User: The target is the biotin carboxyl carrier protein of acetyl-CoA carboxylase.

Target sequence: MDIKLIKQVVDLMKRSELSEFEFEEEGFKLRLSRDNGDAPQIIQAPAPVAQPAAAQQPAAAAAPAEEAAKPAEEAGISVIKSPMVGTFYRAPSPDSPTFTDVGKKVGSESVVCIIEAMKVMNEIQAELSGTITEVLVENGEAVEYGQPLFKVKTA

Starting binder: GGEAERFIRRVLRKLGVKVRFRVRPSEYSYEAENAAYAIILGYIMRKYREKLEKMSMEDKQRINRLAMRLGREMERLMRRLRRRRRRHQ

Folding the sequences together gives this model.
Amino acid sequence: MDIKLIKQVVDLMKRSELSEFEFEEEGFKLRLSRDNGDAPQIIQAPAPVAQPAAAQQPAAAAAPAEEAAKPAEEAGISVIKSPMVGTFYRAPSPDSPTFTDVGKKVGSESVVCIIEAMKVMNEIQAELSGTITEVLVENGEAVEYGQPLFKVKTA
Amino acid sequence: GGEAERFIRRVLRKLGVKVRFRVRPSEYSYEAENAAYAIILGYIMRKYREKLEKMSMEDKQRINRLAMRLGREMERLMRRLRRRRRRHQ
């Protein structure tokens, strides 16, 4: 069961004109719909596990607040975010210099890192201009879609 | 759907997994539809990583190119929607 999927879809439906989302795999079915113009309500129908088997439900601690950390204040600061799921690398190989670092200027077409997925290396461009002020992810760390990678001071 | 939807369904068939999905925007919003596909593809890439690694290099590169394109489109949409909130919706 993937709570990130649910959270991402709910956020998308609250903000956009998506009216219906259905997703089903073995043991999990999610259906979200918007018909009344209000914020979409989550109607989770867990596949009816017809078994009343012992409902030992540890209070699954909603997980930890990774985004609870207030990002830096947004006075001229932008964030380069990962466009995909994978593993973050700061250089094309262990023996190569990093693509960028704190204090360096980047342009929209500058390569700032690699996200490796399925053993394929994907060069990631900044898509904005400015000076790197912080690197938020360590080399070799797994990243998710939309995860902040760099802070950039944009003028 | 569009080309992204057809491609994701092809990937699911090649993986041999029983995953079904349906996405419907309310007013032919390709941006919202493609953002939903970005979320679905991201899930597939997390959940079925080991199976995906066994696909051909060409298929893996195509999946990554689509994932990156959809992810960037979704980020642009979310950034725009965030600004609309600040302007007295």

Expert: The structures and binding effects discussed here may be plausible, but all are computed rather than measured.

User: What does V19I+A32I do to the binder?

Expert: Originally, V19 in a loop rests on target F23, and A32 in helix 2 on target L18. The variant outperforms the starting binder in silico and becomes the working design. I19 now also reaches target E25, while I32 adds target S16 and E17. The larger hydrophobic side chains probably fill spare room, though either could be responsible.

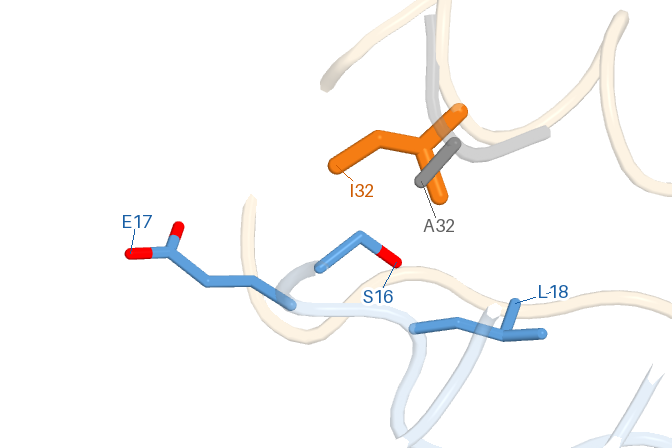
A32I beside target S16, E17 and L18, with the old side chain gray, the new one orange and target residues blue. Each close-up shows one of several predicted models, with close polar atoms joined by dashes; the text counts only contacts that most of the models share.

User: What about A35L+M45P?

Expert: Both are in helix 2, where A35 sits against target L12 and M45 grazes target M84, V85, A117 and M118. This pair underperforms the working design badly in silico. No reliable binding pose emerges, so the new contacts are unknown. Proline may break the helix, and leucine may not fit where alanine does.

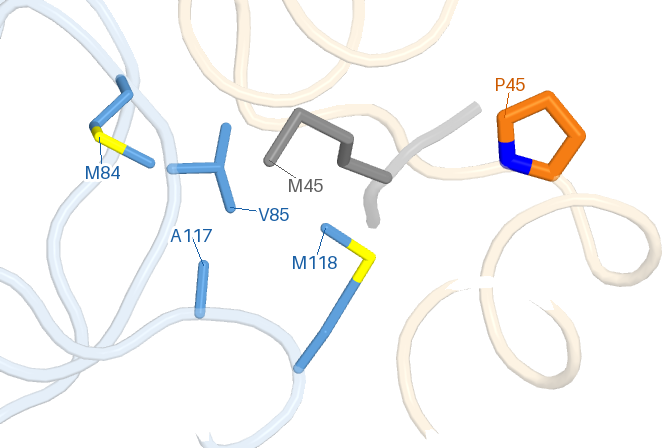
M45P, overlaid on the earlier pose, near target M84, V85, A117 and M118.

User: How does S26K+I39F+N64S fare?

Expert: Loop residue S26 hydrogen-bonds to target E17 and S19, and I39 in helix 2 nestles against target L5, Q8, V9 and L12. N64 in helix 3 touches target M84 and N122 and bonds to the A117 backbone. The computed result is about level, so the working design stays. K26 has no stable contact, F39 keeps only target Q8 and L12, and S64 touches target V120. Gains elsewhere, including a salt bridge from binder R82 to target D11, may offset the losses.

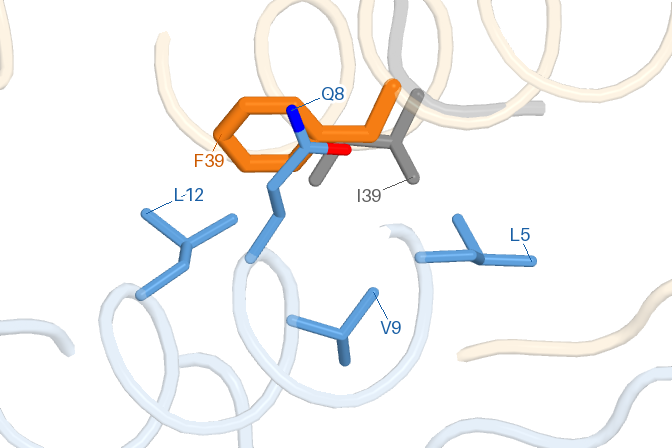
I39F with target L5, Q8, V9 and L12.

User: And R22K+R24K?

Expert: These strand residues pair backbone to backbone with the target, R22 with E22, and R24 with S19 and E20. R22 also forms a salt bridge with target E20. The variant roughly ties in silico and is not kept. K22 now pairs with target S19 and E20, and K24 with target E17, suggesting that the strand can slip into another register while staying paired.

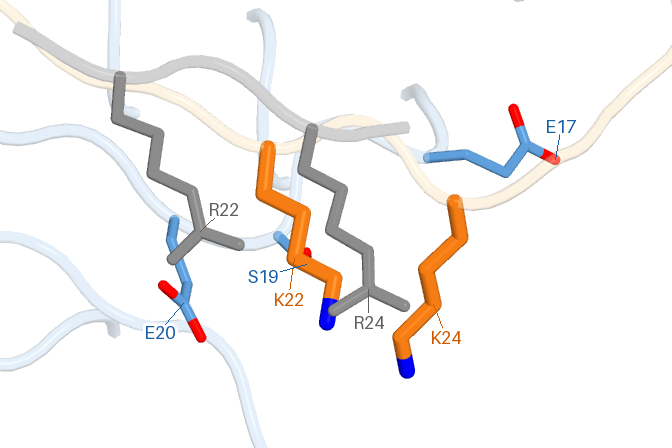
R22K+R24K near target E17, S19 and E20, with the old binder overlaid on the new pose.

User: What happens with K18S+E53I?

Expert: K18, in a loop, only brushes target E24, E25 and E26, while E53 in helix 2 lies against target M118 and K119. Predicted performance hardly moves, and neither mutation is retained. Both new residues keep the same neighbors, so the original charges seem dispensable.

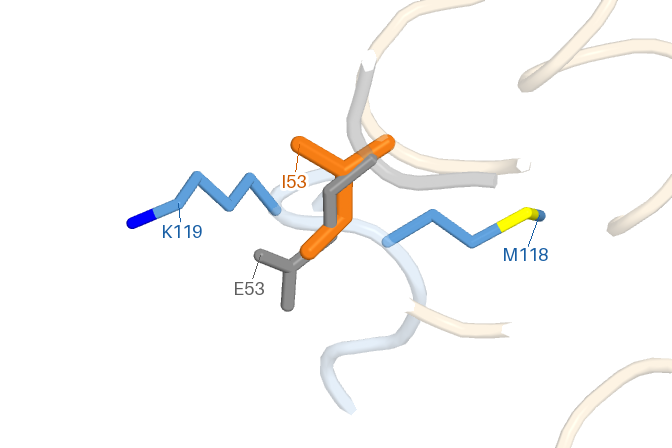
E53I beside target M118 and K119.

User: What does I19V+R20A+A36M give?

Expert: I19 touches target F23 and E25, R20 holds target E24 by backbone pairing and a salt bridge, and A36 in helix 2 faces target F21. In silico, the combination underperforms. V19 loses target E25, and A20 keeps its pairing without the salt bridge. M36 spreads onto target V9, L12 and L18 as well. The lost contacts, crowding at position 36, or both could explain the decline.

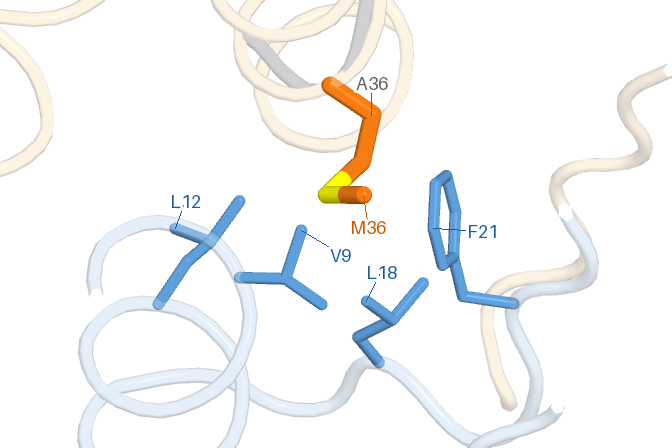
A36M among target V9, L12, L18 and F21.

User: How about A38V+R82K?

Expert: A38 in helix 2 just reaches target Y145. R82 in helix 3 touches target K70 and is also near the positive charges of target R15 and K81. The variant is on a par with the working design in silico and is set aside. V38 settles against target Y145, and K82 stays near only K70 of those charges, but binder L81 loses target R15. These small changes may cancel.

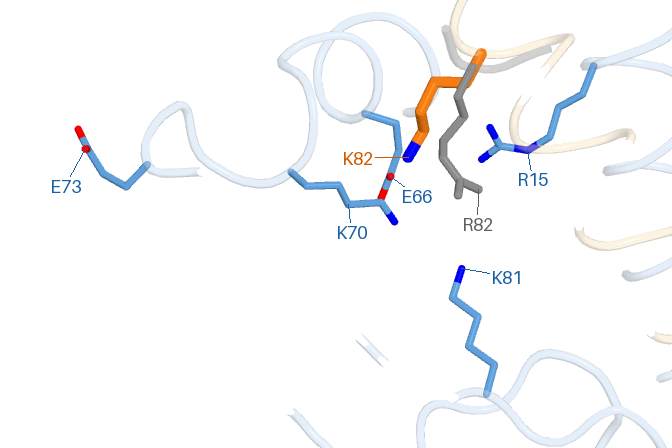
R82K with target R15, E66, K70, E73 and K81.

User: And R24Y+A36W?

Expert: R24 pairs with the backbone of target S19 and E20, and A36 contacts target F21. The variant underperforms by a wide margin in silico, with no trustworthy pose. Tryptophan is plausibly too bulky between helix 2 and the target, although the strand mutation may contribute.

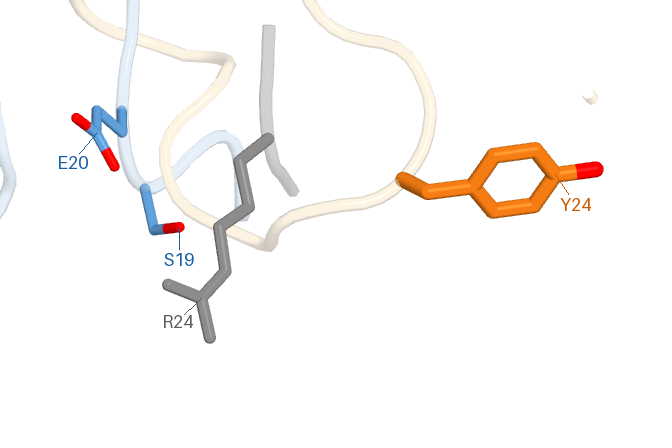
R24Y, overlaid on the earlier pose, beside target S19 and E20.

User: What comes of K47R+L52F?

Expert: In helix 2, K47 forms a salt bridge with target E25, and L52 leans on target M118. Together the mutations underperform in silico. Both interactions survive, though binder E53 loses its contact with target M118. The contacts do not clearly explain the drop.

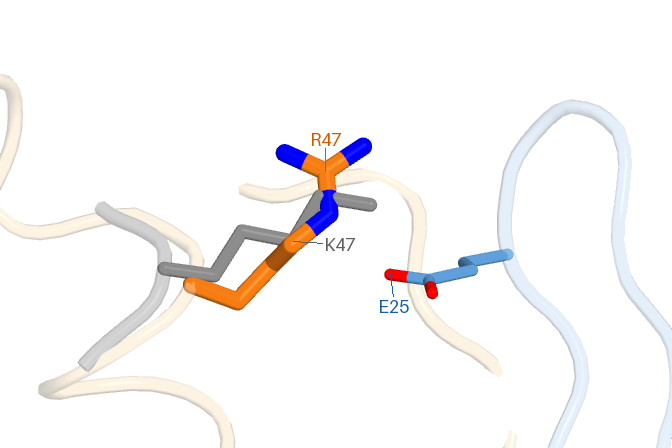
K47R next to target E25.

User: How does S26Y+A36F compare?

Expert: S26 bonds to target E17 and S19, and A36 meets target F21. This variant underperforms the working design in silico. Y26 keeps backbone pairing with target E17 but loses S19. F36 touches target V9, L12, M13, L18 and F21, while binder I32 loses target E17 and L18. The large ring at 36 may win its contacts by displacing a neighbor.

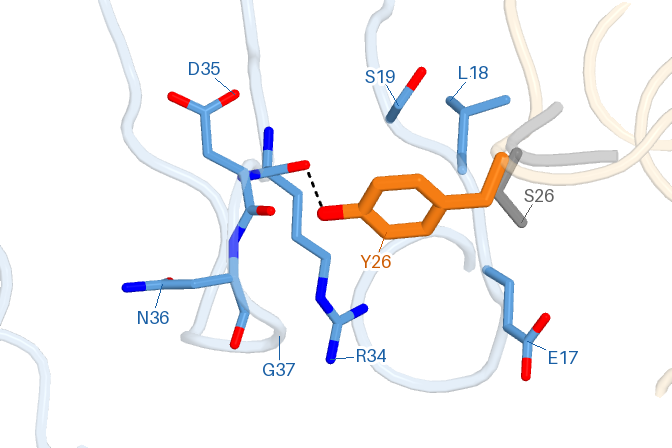
S26Y with nearby target residues, including E17, L18 and S19.

User: What about S26L+Q61K+M74H?

Expert: S26 has those same bonds to target E17 and S19. In helix 3, Q61 skims target V120 and M74 rests on target Y145. The trio outperforms in silico and joins the working design. L26 pairs with and lies against target E17, K61 remains marginal, and H74 adds a hydrogen bond to target Y145. Binder N64 also gains a bond to target N122. Histidine may suit the tyrosine by offering both a ring and a polar partner, but its effect is not isolated.

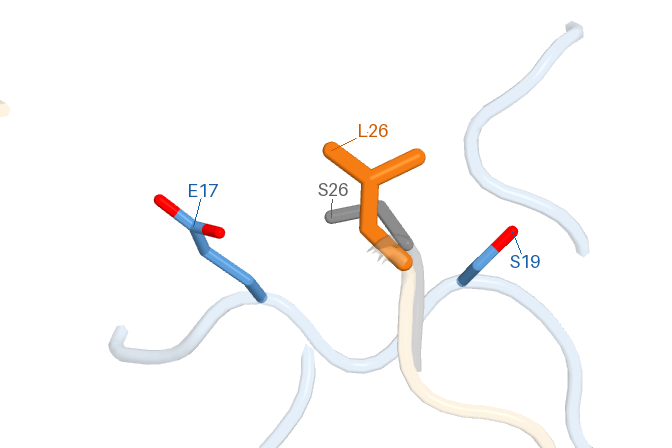
S26L beside target E17 and S19.

User: What does M45Y+Y48K+L52N do?

Expert: Along helix 2, M45 touches target V85, Y48 hydrogen-bonds to target E25, and L52 covers target M118. The result underperforms severely in silico, and the binder shifts position. Y45 reaches target V85 and M118, and K48 forms a salt bridge with target E25 while binder K47 loses its own. N52 sets a polar amide against the target's hydrophobic M118. That mismatch or the bulk at 45 may unsettle the helix.

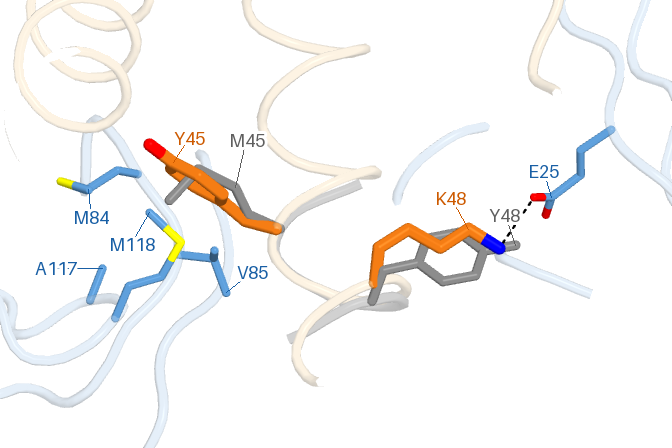
M45Y+Y48K with target E25, M84, V85, A117 and M118.

User: And I39W+E75Q?

Expert: I39 contacts target Q8, V9 and L12, while E75 in helix 3 scarcely meets target K81. In silico, this pair underperforms. W39 contacts target M1, L5, Q8, V9, F21 and F23, and Q75 bonds to the backbone of target K81 and S82. However, binder positions 39 and 78 both lose target L12, so the broader contact may come with a poorer fit.

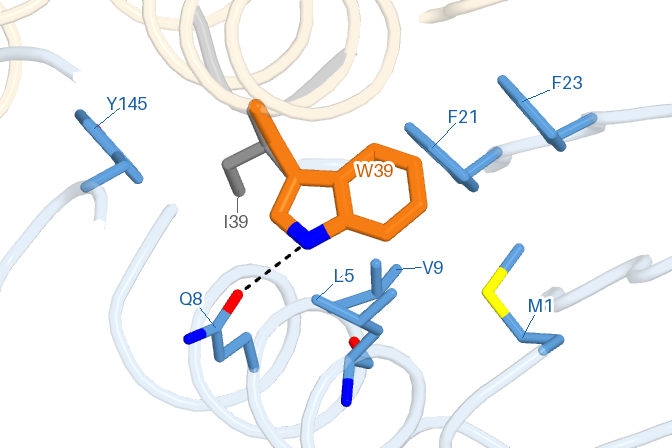
I39W with target M1, L5, Q8, V9, F21, F23 and Y145.

User: How does M68T+M78L fare?

Expert: In helix 3, M68 spans target M84, N122 and I124, and M78 spans target D11, L12 and R15. The replacements underperform in silico. T68 hardly reaches the target, L78 retains only target R15, and binder N64 loses its bond to target N122. Methionine's length and flexibility probably help cover these surfaces.

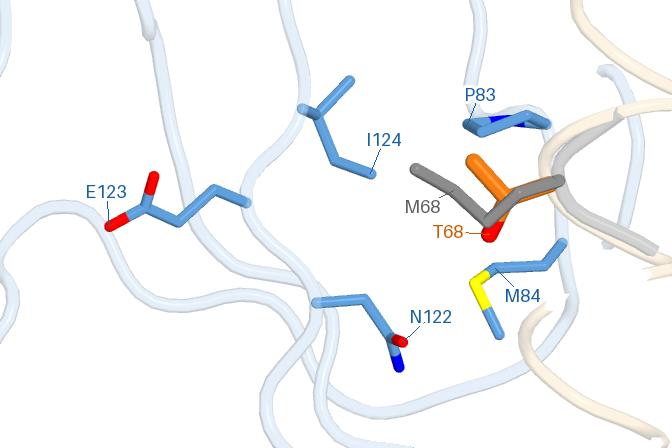
M68T near target P83, M84, N122, E123 and I124.

User: What happens with G42N+E53N?

Expert: G42 in helix 2 makes only glancing contact with target V85 and Y145, and E53 rests on target M118. The variant outperforms in silico, so both mutations carry forward. N42 hydrogen-bonds to the backbone of target V85 and lies against Y145, while N53 largely withdraws from target M118. An amide filling the gap beside glycine is a likely reason, although N53 may also matter.

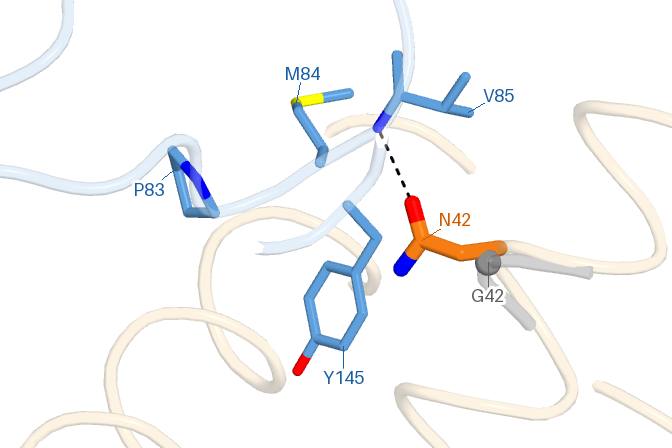
G42N beside target P83, M84, V85 and Y145.

User: How about I39N+Y48A?

Expert: I39 touches target Q8, V9, L12 and Y145, and Y48 bonds to target E25. The variant falls far behind, underperforming in silico with no dependable pose. Asparagine probably suits the largely hydrophobic patch poorly, and alanine cannot supply tyrosine's hydrogen bond.

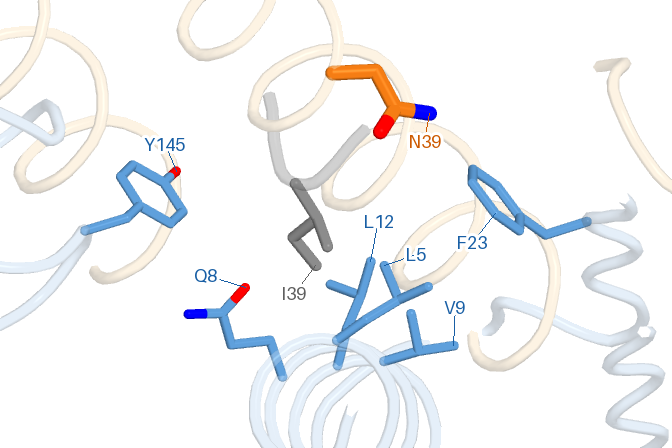
I39N, overlaid on the earlier pose, with target L5, Q8, V9, L12, F23 and Y145.

User: And R24L+L52R?

Expert: R24 pairs with target S19 and E20, and L52 contacts target M118. This pair underperforms heavily in silico. The pose moves, L24 only grazes target S19, and R52 finds no lasting partner. Binder R20 and R22 also lose their backbone bonds to target E24 and E22. The strand appears to peel away, though either mutation could trigger that.

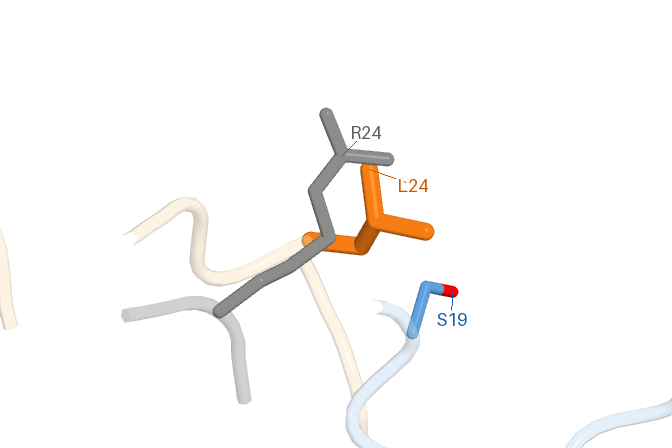
R24L near target S19, with the old binder overlaid on the new pose.

User: Which design is best overall?

Expert: The working design carrying V19I+S26L+A32I+G42N+E53N+Q61K+M74H far outperforms the starting binder in silico, and its interface is predicted with confidence.

Final binder: GGEAERFIRRVLRKLGVKIRFRVRPLEYSYEIENAAYAIILNYIMRKYREKLNKMSMEDKKRINRLAMRLGREHERLMRRLRRRRRRHQ

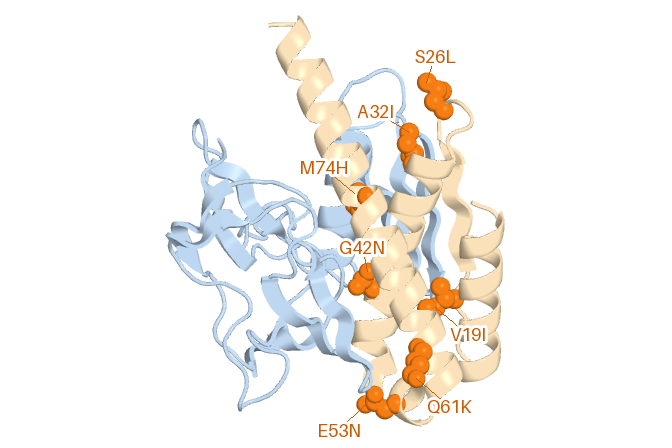
The whole final complex, with the target pale blue, the binder pale orange and side chains that differ from the start as orange spheres.

User: What does this target want from a binder?

Expert: The predictions favor backbone pairing from binder positions 20, 22, 24 and 26 to the target stretch from E17 to E24. Beside it, they favor compact hydrophobic residues: I32, A35, A36, I39 and I40 cover target V9, L12, L18, F21 and F23, with binder I19 also reaching F23.

Polar anchors surround that patch in the model. Binder Y43, K47 and Y48 engage target E25, binder R46 bridges to target D2 and E144, and binder N42 and H74 bond to the target's V85 backbone and Y145, respectively. Binder N64 bonds to target A117 and N122. Leucine at 52 suits target M118, and long, flexible side chains are favored at 68 and 78, while 18 and 53 appear tolerant.

The predictions argue against bulk at 36, tryptophan or asparagine at 39, proline or tyrosine at 45, replacing Y48 or L52, and anything that unpairs the strand. Because the mutations come in combinations, each of these preferences remains an inference.